The surface that this antibody Fv covered on its target, a cytidine deaminase from the Terrabacteria group, was built mostly from loops, with a few helical residues among them. All structures and binding effects described here are model predictions, and experiments might show something different.

Target sequence, possibly a single domain of the enzyme: MLLDAARTAATHAYAPYSRFEVGAALSTPTGEVFTGCNVENASFGETICAERVAVTTMVAAGHRSIDAIAVVGSTDPCWPCGACRQVLAEFGCRRVIVDGPEGPMEMEFTDLLPHAFGGPA

Starting antibody: VH: EVQLVESGPALVKPTQTLTLTCSFSGFSLSTDPIIVSWIRQPPGKALEWLALISSVGEVEYITYSSSLKTRLTISKDTSKSQVVLTMTNMDPVDTATYYCARVRFLSHDQIIYLDLWGRGTLVTVSS VL: QPVLTQPPSASGTPGQRVTISCSGSSSNIGSYYVSWYQQVPGTAPKLLIYGNSKRPSGVPDRFSGSKSATSASLAISGLQSEDEADYYCAAWDDSDTDSTVFGGGTKLTVL

This is the structural model for those sequences.
């Protein structure tokens, strides 16, 4: 399932500055899965979040629609940040899945975005 | 517990070079990320950011206040668990309390904040 | 000359709610999360709020923060005499050099 793929992706994170490792796994409407992990930089603004890595991997493979994305971080729950929400919106993301303290949590994407324009993209 | 302590001269004459040291306890600069800012505060005035060093191992990224960059140098000394700030050509207007602070970076949300401050060291620039 | 704009002073009586505003731009508060620092006279600043609204361990829940567009607000409910201090907002800014920018500070007086 997507959370397991996101957990695996998080183990590859390059997060030496925060020690906060994040993994993401998205699925397309036709069932393809793309993963990503955060890639930090000493210049903070050059950091690439896990969700964006997954999205760019998807697009590079010729896919442009997201059905769901799972995000896993060092703390529960790990919801997409404002900038990543805008990136996900561009490709029609429908659902977001995270680890919660009592198991997986899922939210409709529209419940995250209506008020969430933050950060540069 | 993690602590930061500033040290350096209390009195500096105009035109001299100031060297300040930020000493760490409770973690290792050789293996832990080093993200440290220097901030100063003239007596009775607001906080003014001076410089940042962000590094892990041999990778370093350094930024300076645009108005002061020609006078500032920041570096790390991992063998002594220290970050060092040097400021050239000191002037009476540079009289201030100088702080070092640890910067935390939560990359997922791009949250950047100063979670731990030293006690500060007053530097007076006078003839 | 501070990049972020705060009122220079604020006041309240014990038990009241006081808010302190902080105004910035798209290159700082509009793009990055806000933090707030409390400075009791004669002491170093101390982290009060980070991530716009998060409290570190040990900070009472009567301190709260919020952000809207390029502005931020610190609220102190149930005001107490020990809250008398200077309060600074801060955010990362990437417009000129990567740096933390501070507000000019707000002196809070408890009447």
């Amino acid at each position: 399932m997507l959370l397991d793929a996101a957990r695996t992706a998080a183990t590859h994170a390059y997060a030496p500055y925060s020690r906060f490792e994040v993994g993401a796994a998205l699925s397309t409407p036709t069932g393809e899965v793309f993963t990503g992990c955060n890639v930090e930089n000493a210049s903070f603004g050059e950091t690439i979040c896990a969700e964006r890595v997954a999205v760019t991997t998807m697009v590079a493979a010729g896919h442009r629609s997201i059905d769901a994305i799972a995000v896993v971080g060092s703390t529960d729950p790990c919801w997409p940040c404002g900038a990543c929400r805008q990136v996900l919106a561009e490709f029609g993301c429908r659902r977001v899945i995270v680890d919660g303290p009592e198991g997986p949590m899922e939210m409709e994407f529209t419940d995250l975005l209506p008020h969430a324009f933050g950060g540069p993209a | 517990e993690v602590q930061l302590v500033e040290s350096g001269p209390a009195l500096v004459k105009p035109t001299q070079t100031l060297t300040l040291t930020c000493s760490f306890s409770g973690f290792s600069l050789s293996t832990d990320p080093i993200i440290v800012s220097w901030i100063r505060q003239p007596p009775g005035k607001a906080l003014e950011w001076l410089a940042l060093i962000s590094s892990v191992g041999e990778v370093e990224y350094i930024t300076y206040s645009s108005s002061l960059k020609t006078r500032l140098t920041i570096s790390k000394d991992t063998s002594k668990s220290q970050v060092v700030l040097t400021m050239t050509n000191m002037d009476p207007v540079d009289t201030a309390t100088y702080y070092c602070a640890r910067v935390r970076f939560l990359s997922h949300d791009q949250i950047i904040y100063l979670d731990l401050w030293g006690r500060g060291t007053l530097v007076t620039v006078s003839s | 000359q501070p990049v972020l704009t705060q009122p220079p002073s604020a006041s309240g009586t014990p038990g009241q709610r006081v808010t302190i505003s902080c105004s910035g731009s798209s290159s700082n508060i509009g793009s990055y999360y806000v933090s707030w620092y409390q400075q009791v006279p004669g002491t170093a600043p101390k982290l009060l709020i980070y991530g716009n609204s998060k409290r570190p361990s040990g900070v009472p829940d009567r301190f709260s923060g919020s952000k809207s567009a390029t502005s931020a607000s610190l609220a102190i409910s149930g005001l107490q005499s020990e809250d008398e201090a200077d309060y600074y907002c801060a955010a990362w800014d990437d417009s000129d050099t990567d740096s933390t920018v501070f507000g000019g500070g707000t002196k809070l007086t408890v009447l």

Heavy-chain residues carry the prefix H:, light-chain residues carry L:, and unprefixed residues belong to the target. Numbering runs sequentially along each chain and follows no antibody scheme.

In the starting complex, CDR-H1 and CDR-H2 lay against Pro16, Tyr17 and Ala42, and H:Asp32 formed a salt bridge with Arg19. CDR-H3 reached Phe20, Glu40 and the loop around Trp79, while side chains from both antibody chains met Phe44. This antibody served as the first lead, and each design was made from the current lead and compared with it.

The first design, L:Ser53Asn, was about as likely to bind as the starting antibody, by the model. Neither serine nor asparagine made a lasting contact with the target from this CDR-L2 position. Exchanging small polar side chains away from the interface presumably gave little to gain or lose, and the substitution was set aside.

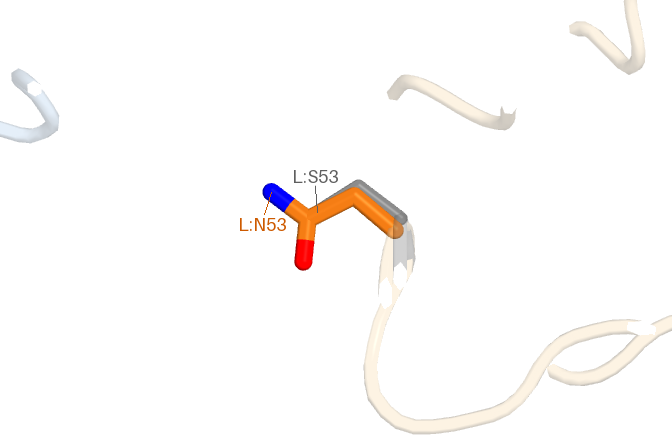
Close-up of L:Ser53Asn with no target residue near enough to draw, in the close-up colours of gray for the old side chain, orange for the new and blue for the target. Dashes in these pictures mark polar contacts in a single prediction; the text counts only contacts that most of the models share.

H:Phe105Pro, in CDR-H3, left the predicted likelihood of binding essentially unchanged. The phenylalanine had rested against Glu40, Phe44 and Thr47, whereas the proline lay against Tyr17 and Phe44. Proline rings stack well on aromatic faces, so the new contact may have made up for those lost. The current lead was kept.

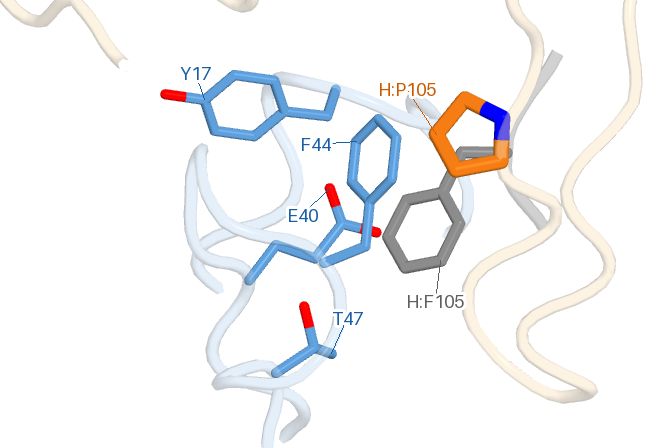
H:Phe105Pro shown with Tyr17, Glu40, Phe44 and Thr47 of the target.

A design combining H:Pro33Trp and H:Ser54Trp was far less likely to bind, by the model, and was dropped. H:Pro33 in CDR-H1 had sat against Pro16 and Tyr17, and H:Ser54 in CDR-H2 had hydrogen-bonded to the backbone of Ala42. The variant could not be placed reliably, so its contacts were unknown. Tryptophan may have been too bulky at either of these close approaches, but the two effects could not be separated.

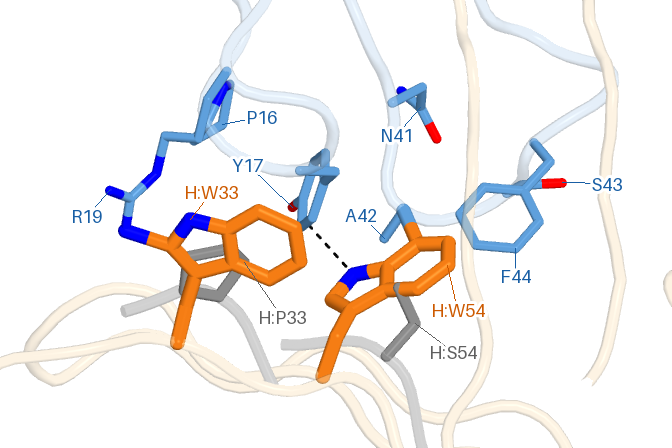
H:Pro33Trp and H:Ser54Trp near target residues including Pro16, Tyr17, Ala42 and Phe44.

With H:Ser107Pro, the model judged binding less likely. This CDR-H3 serine had hydrogen-bonded to Asn38 and Glu40 and nestled against the latter. Proline has neither a hydroxyl nor a backbone NH to donate, and it restricts the shape of a loop. Either property could have accounted for the decline, although no dependable pose emerged to show it. The serine stayed.

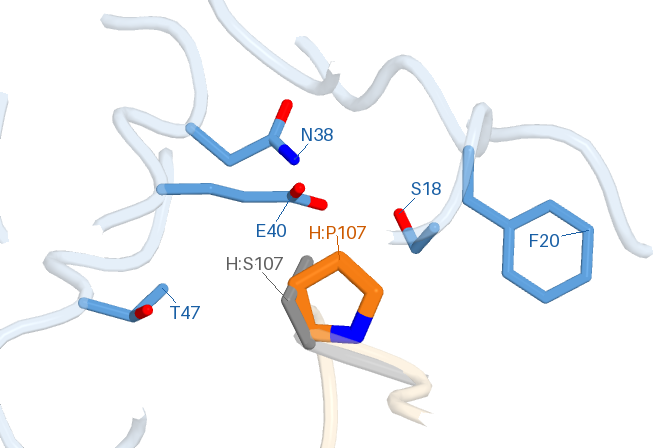
The site of H:Ser107Pro, with target residues Phe20, Asn38, Glu40 and Thr47.

H:Val59Met made binding less likely in the prediction and was not kept. From CDR-H2, the valine had only grazed Tyr17 and Ala42, and the model was unsure how the methionine variant would sit. Such faint contacts did little to explain the result. Possibly the compact, branched valine supported its own loop better than a long, flexible side chain could.

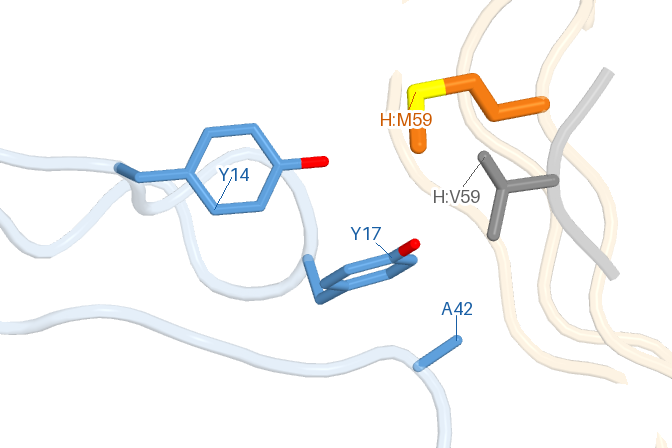
H:Val59Met beside Tyr14, Tyr17 and Ala42 on the target.

The design carrying H:His108Trp was less likely to bind than the current lead, according to the model. The histidine, in CDR-H3, had fitted among Phe20, Val22 and Cys78 while hydrogen-bonding to the backbone of Trp79. No trustworthy arrangement was found with tryptophan. Its rigid double ring may have been too broad to enter this niche and still make the hydrogen bond, and the histidine was retained.

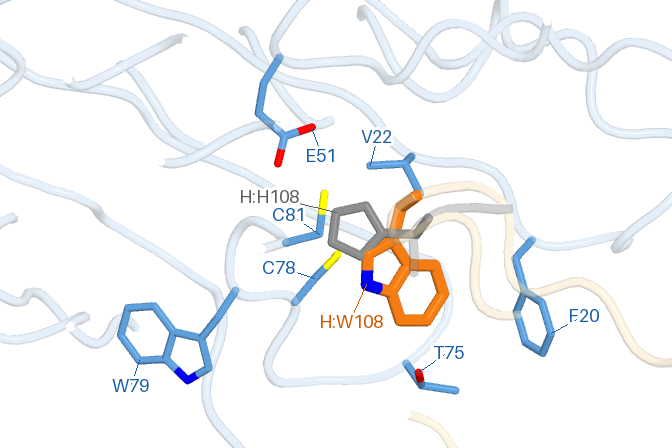
H:His108Trp among target residues including Phe20, Val22, Cys78 and Trp79.

H:Pro33Asn lowered the modelled likelihood of binding and was discarded. The proline had offered a small nonpolar ring to Pro16 and Tyr17, while the placement of the asparagine variant remained uncertain. Asparagine is more polar and leaves the backbone freer. Together with the earlier design containing tryptophan here, this suggested that proline suited the site through its compact shape, its stiffening of CDR-H1, or both.

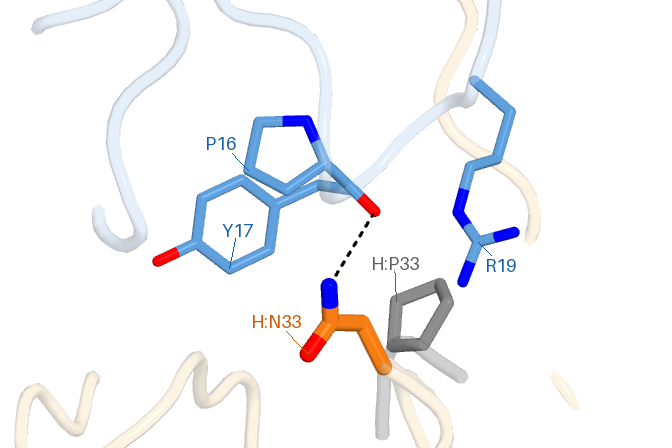
H:Pro33Asn facing the target's Pro16, Tyr17 and Arg19.

Pairing H:Phe105Trp with H:Ser107Thr gave a design that the model found much less likely to bind. In the current lead, the phenylalanine touched Glu40, Phe44 and Thr47, and the serine hydrogen-bonded to Asn38 and Glu40. The new contacts could not be established. Both substitutions preserved the general chemistry but added bulk, so crowding near Glu40 was a plausible cause. Neither could be blamed individually, and neither was kept.

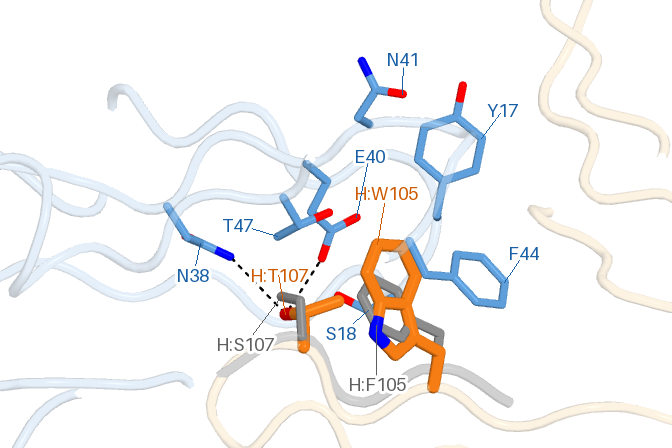
H:Phe105Trp and H:Ser107Thr with nearby target residues, among them Asn38, Glu40, Phe44 and Thr47.

H:Ile35Leu, in CDR-H1, was more likely to bind, by the model, and became the current lead. Isoleucine had contacted Tyr17 and Phe44, but leucine contacted only Phe44, and H:Pro33 lost its contact with Pro16. These changes did not explain the gain. Leucine is equally large but branches farther from the backbone, which may have let it settle more comfortably against Phe44 or within the antibody itself.

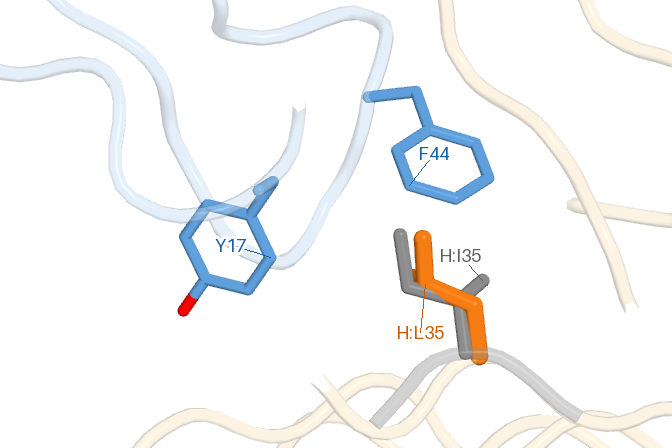
H:Ile35Leu with the aromatic target residues Tyr17 and Phe44.

On this background, H:Ser55Leu made the antibody far less likely to bind in the model. The CDR-H2 serine had just brushed Tyr17, and the leucine variant yielded no reliable complex. So light a contact could hardly account for the size of the drop. The serine may instead have helped shape the loop that presented H:Ser54 and H:Val56 to the target, and it was left in place.

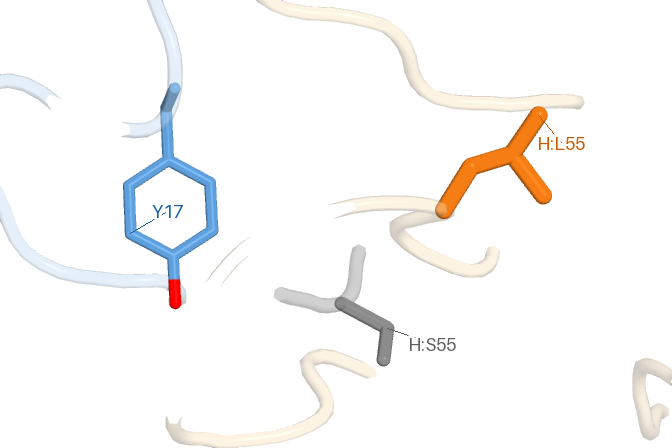
H:Ser55Leu next to the target's Tyr17, with the variant laid onto the earlier design's pose.

H:Ser55Pro cut the predicted likelihood of binding sharply and was rejected. Here too, a serine at the edge of Tyr17 gave way to a variant whose position was unresolved. Proline is much smaller than leucine, so bulk alone was an unlikely explanation for both results. Both replacements removed the hydroxyl, which was consistent with a need for a small polar residue in this loop.

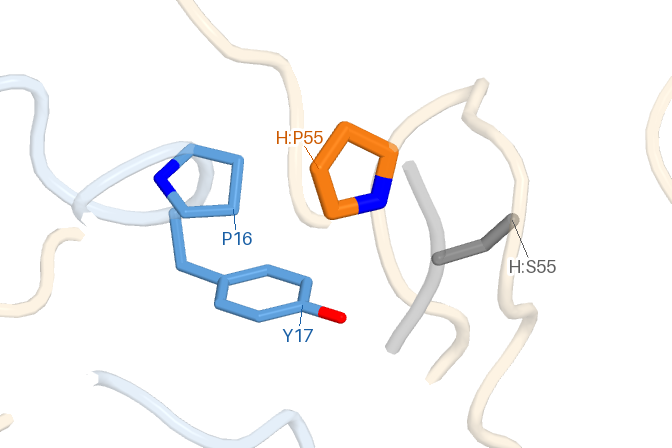
H:Ser55Pro alongside Pro16 and Tyr17 of the target.

The design with H:Asp109Trp and L:Ser53Asn was more likely to bind, the model indicated, and both substitutions entered the current lead. In CDR-H3, the aspartate had touched Cys81, while the tryptophan reached Phe20 as well. Elsewhere, L:Tyr33 lost contact with Pro120. L:Asn53 again had no persistent target contact and had made no difference when tried alone in the starting antibody, so the tryptophan was the probable source of the gain. An indole ring would be expected to suit this nonpolar patch better than a carboxylate, which is costly to bury.

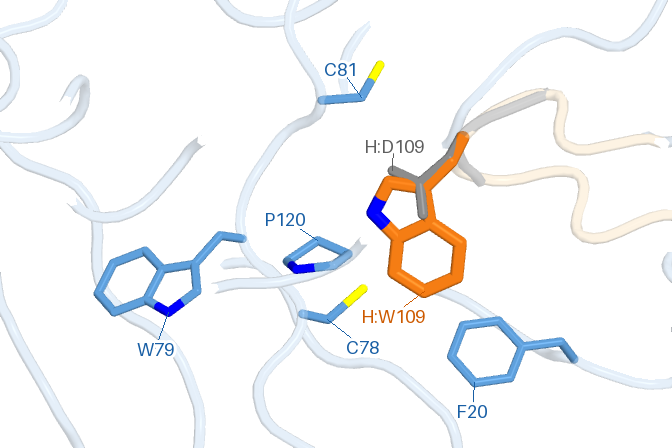
H:Asp109Trp with target residues including Phe20, Trp79, Cys81 and Pro120.

H:Ser54Asn together with H:Val56Ile, both in CDR-H2, left the design far less likely to bind by the model's estimate. The asparagine preserved the serine's hydrogen bond to the Ala42 backbone and its contacts with Ala42 and Phe44, and it also reached Tyr17. The isoleucine lay against Pro16 and Tyr17, just as the valine had. The contacts therefore offered no explanation. Slightly larger side chains may have strained a snug fit, but the responsible substitution could not be identified, and both were dropped.

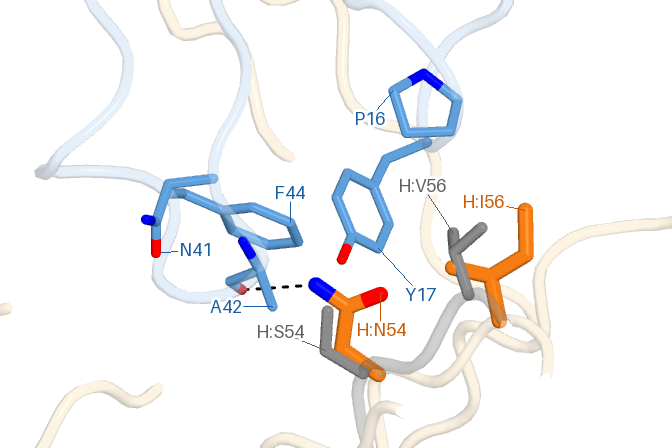
H:Ser54Asn and H:Val56Ile shown with the target's Pro16, Tyr17, Ala42 and Phe44.

After H:His108Arg, binding was predicted to be about as likely as before. Arginine kept the histidine's contacts with Phe20 and Val22 and the hydrogen bond to the Trp79 backbone, lost Cys78, and gained a salt bridge with Glu51. Meanwhile H:Phe105 drew away from Glu40 and Thr47, and H:Ser107 lost its hydrogen bond to Asn38. The slender, flexible arginine apparently fitted where tryptophan had not, but losses along the loop may have offset the new charge pair. Histidine remained in the current lead.

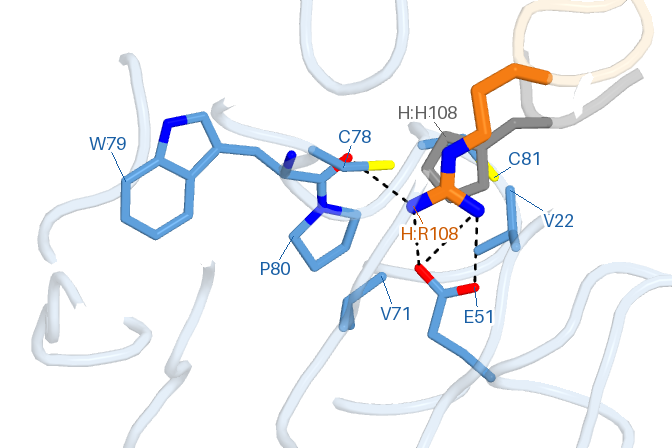
H:His108Arg among target residues including Val22, Glu51, Cys78 and Trp79.

H:Gln110Phe produced a design that was more likely to bind, by the model, and it took over as the current lead. The CDR-H3 glutamine had only skimmed Phe44, Gly45 and Thr47, whereas the phenylalanine pressed against Phe44 and Gly45. Glycine leaves the helix backbone exposed, giving a flat ring somewhere to lie beside an aromatic neighbour. This closer fit seemed to outweigh the loss of the contact between H:Phe105 and Glu40 and of the hydrogen bond between L:Asp98 and Ser43.

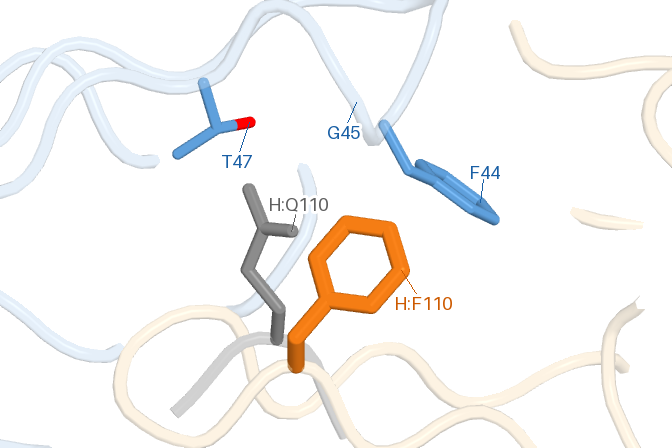
H:Gln110Phe beside Phe44, Gly45 and Thr47 of the target.

With H:Phe110Gly, the antibody was much less likely to bind in the prediction. The contacts with Phe44 and Gly45 disappeared, and the glycine made no stable ones of its own. Removing the ring probably uncovered this patch and may also have loosened CDR-H3. The result supported the value of a large side chain here, and phenylalanine was kept.

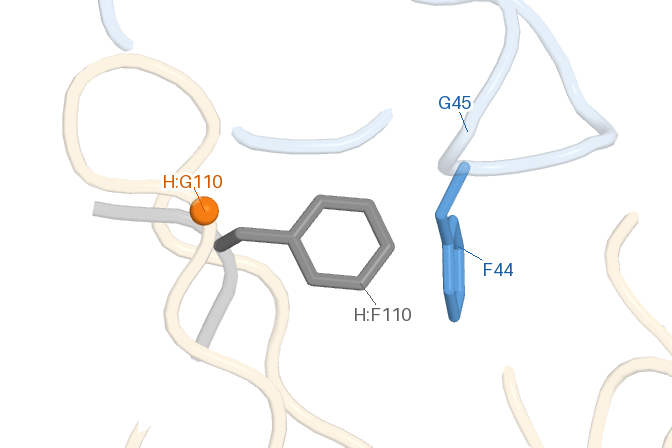
H:Phe110Gly with target residues Phe44 and Gly45.

The best design overall carried H:Ile35Leu, H:Asp109Trp, H:Gln110Phe and L:Ser53Asn. By the model, it was far more likely to bind than the starting antibody, although its interface was predicted with only moderate confidence. In this complex, H:Pro33 and H:Leu35 had regained Pro16 and Tyr17 respectively, and H:Trp109 held Phe20 but no longer Cys81, so those finer contacts deserved caution.

Final antibody: VH: EVQLVESGPALVKPTQTLTLTCSFSGFSLSTDPILVSWIRQPPGKALEWLALISSVGEVEYITYSSSLKTRLTISKDTSKSQVVLTMTNMDPVDTATYYCARVRFLSHWFIIYLDLWGRGTLVTVSS VL: QPVLTQPPSASGTPGQRVTISCSGSSSNIGSYYVSWYQQVPGTAPKLLIYGNNKRPSGVPDRFSGSKSATSASLAISGLQSEDEADYYCAAWDDSDTDSTVFGGGTKLTVL

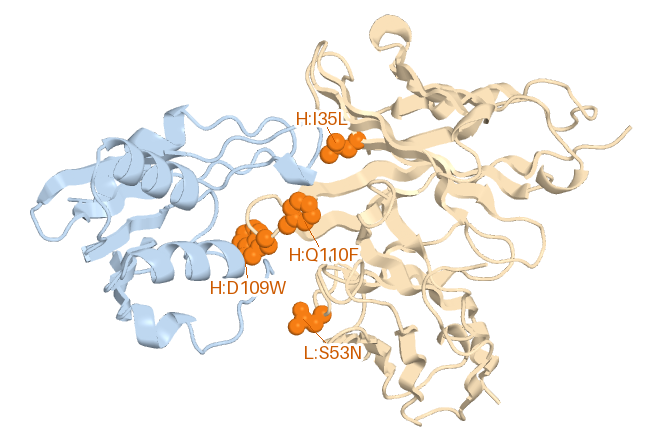
The whole final complex, with the target in pale blue, the antibody in pale orange and the side chains that differ from the start as orange spheres.

For this target, the predictions favored nonpolar cover for the aromatic residues Phe44, Tyr17 and Phe20. Phe44 was the hub, surrounded by H:Leu35, H:Val103, H:Phe105, H:Phe110, H:Ile112 and L:Trp92. Large aromatic side chains were preferred at H:109, facing Phe20, and at H:110, over Phe44 and Gly45, while H:105 accepted phenylalanine or proline. Around Pro16, Tyr17 and Ala42, the model preferred the compact residues already present: H:Pro33, H:Ser54, H:Ser55, H:Val56 and H:Val59.

The polar anchors were H:Ser107 at Glu40, H:Ser54 at the Ala42 backbone, and histidine or arginine at H:108 for the Trp79 backbone. H:Thr31 and H:Asp32 also engaged Arg19, though neither was varied. The predictions argued against added bulk in CDR-H2, replacing H:Pro33, proline at H:55 or H:107, tryptophan at H:108 and glycine at H:110. An extra contact or salt bridge did not by itself make binding more likely in the model.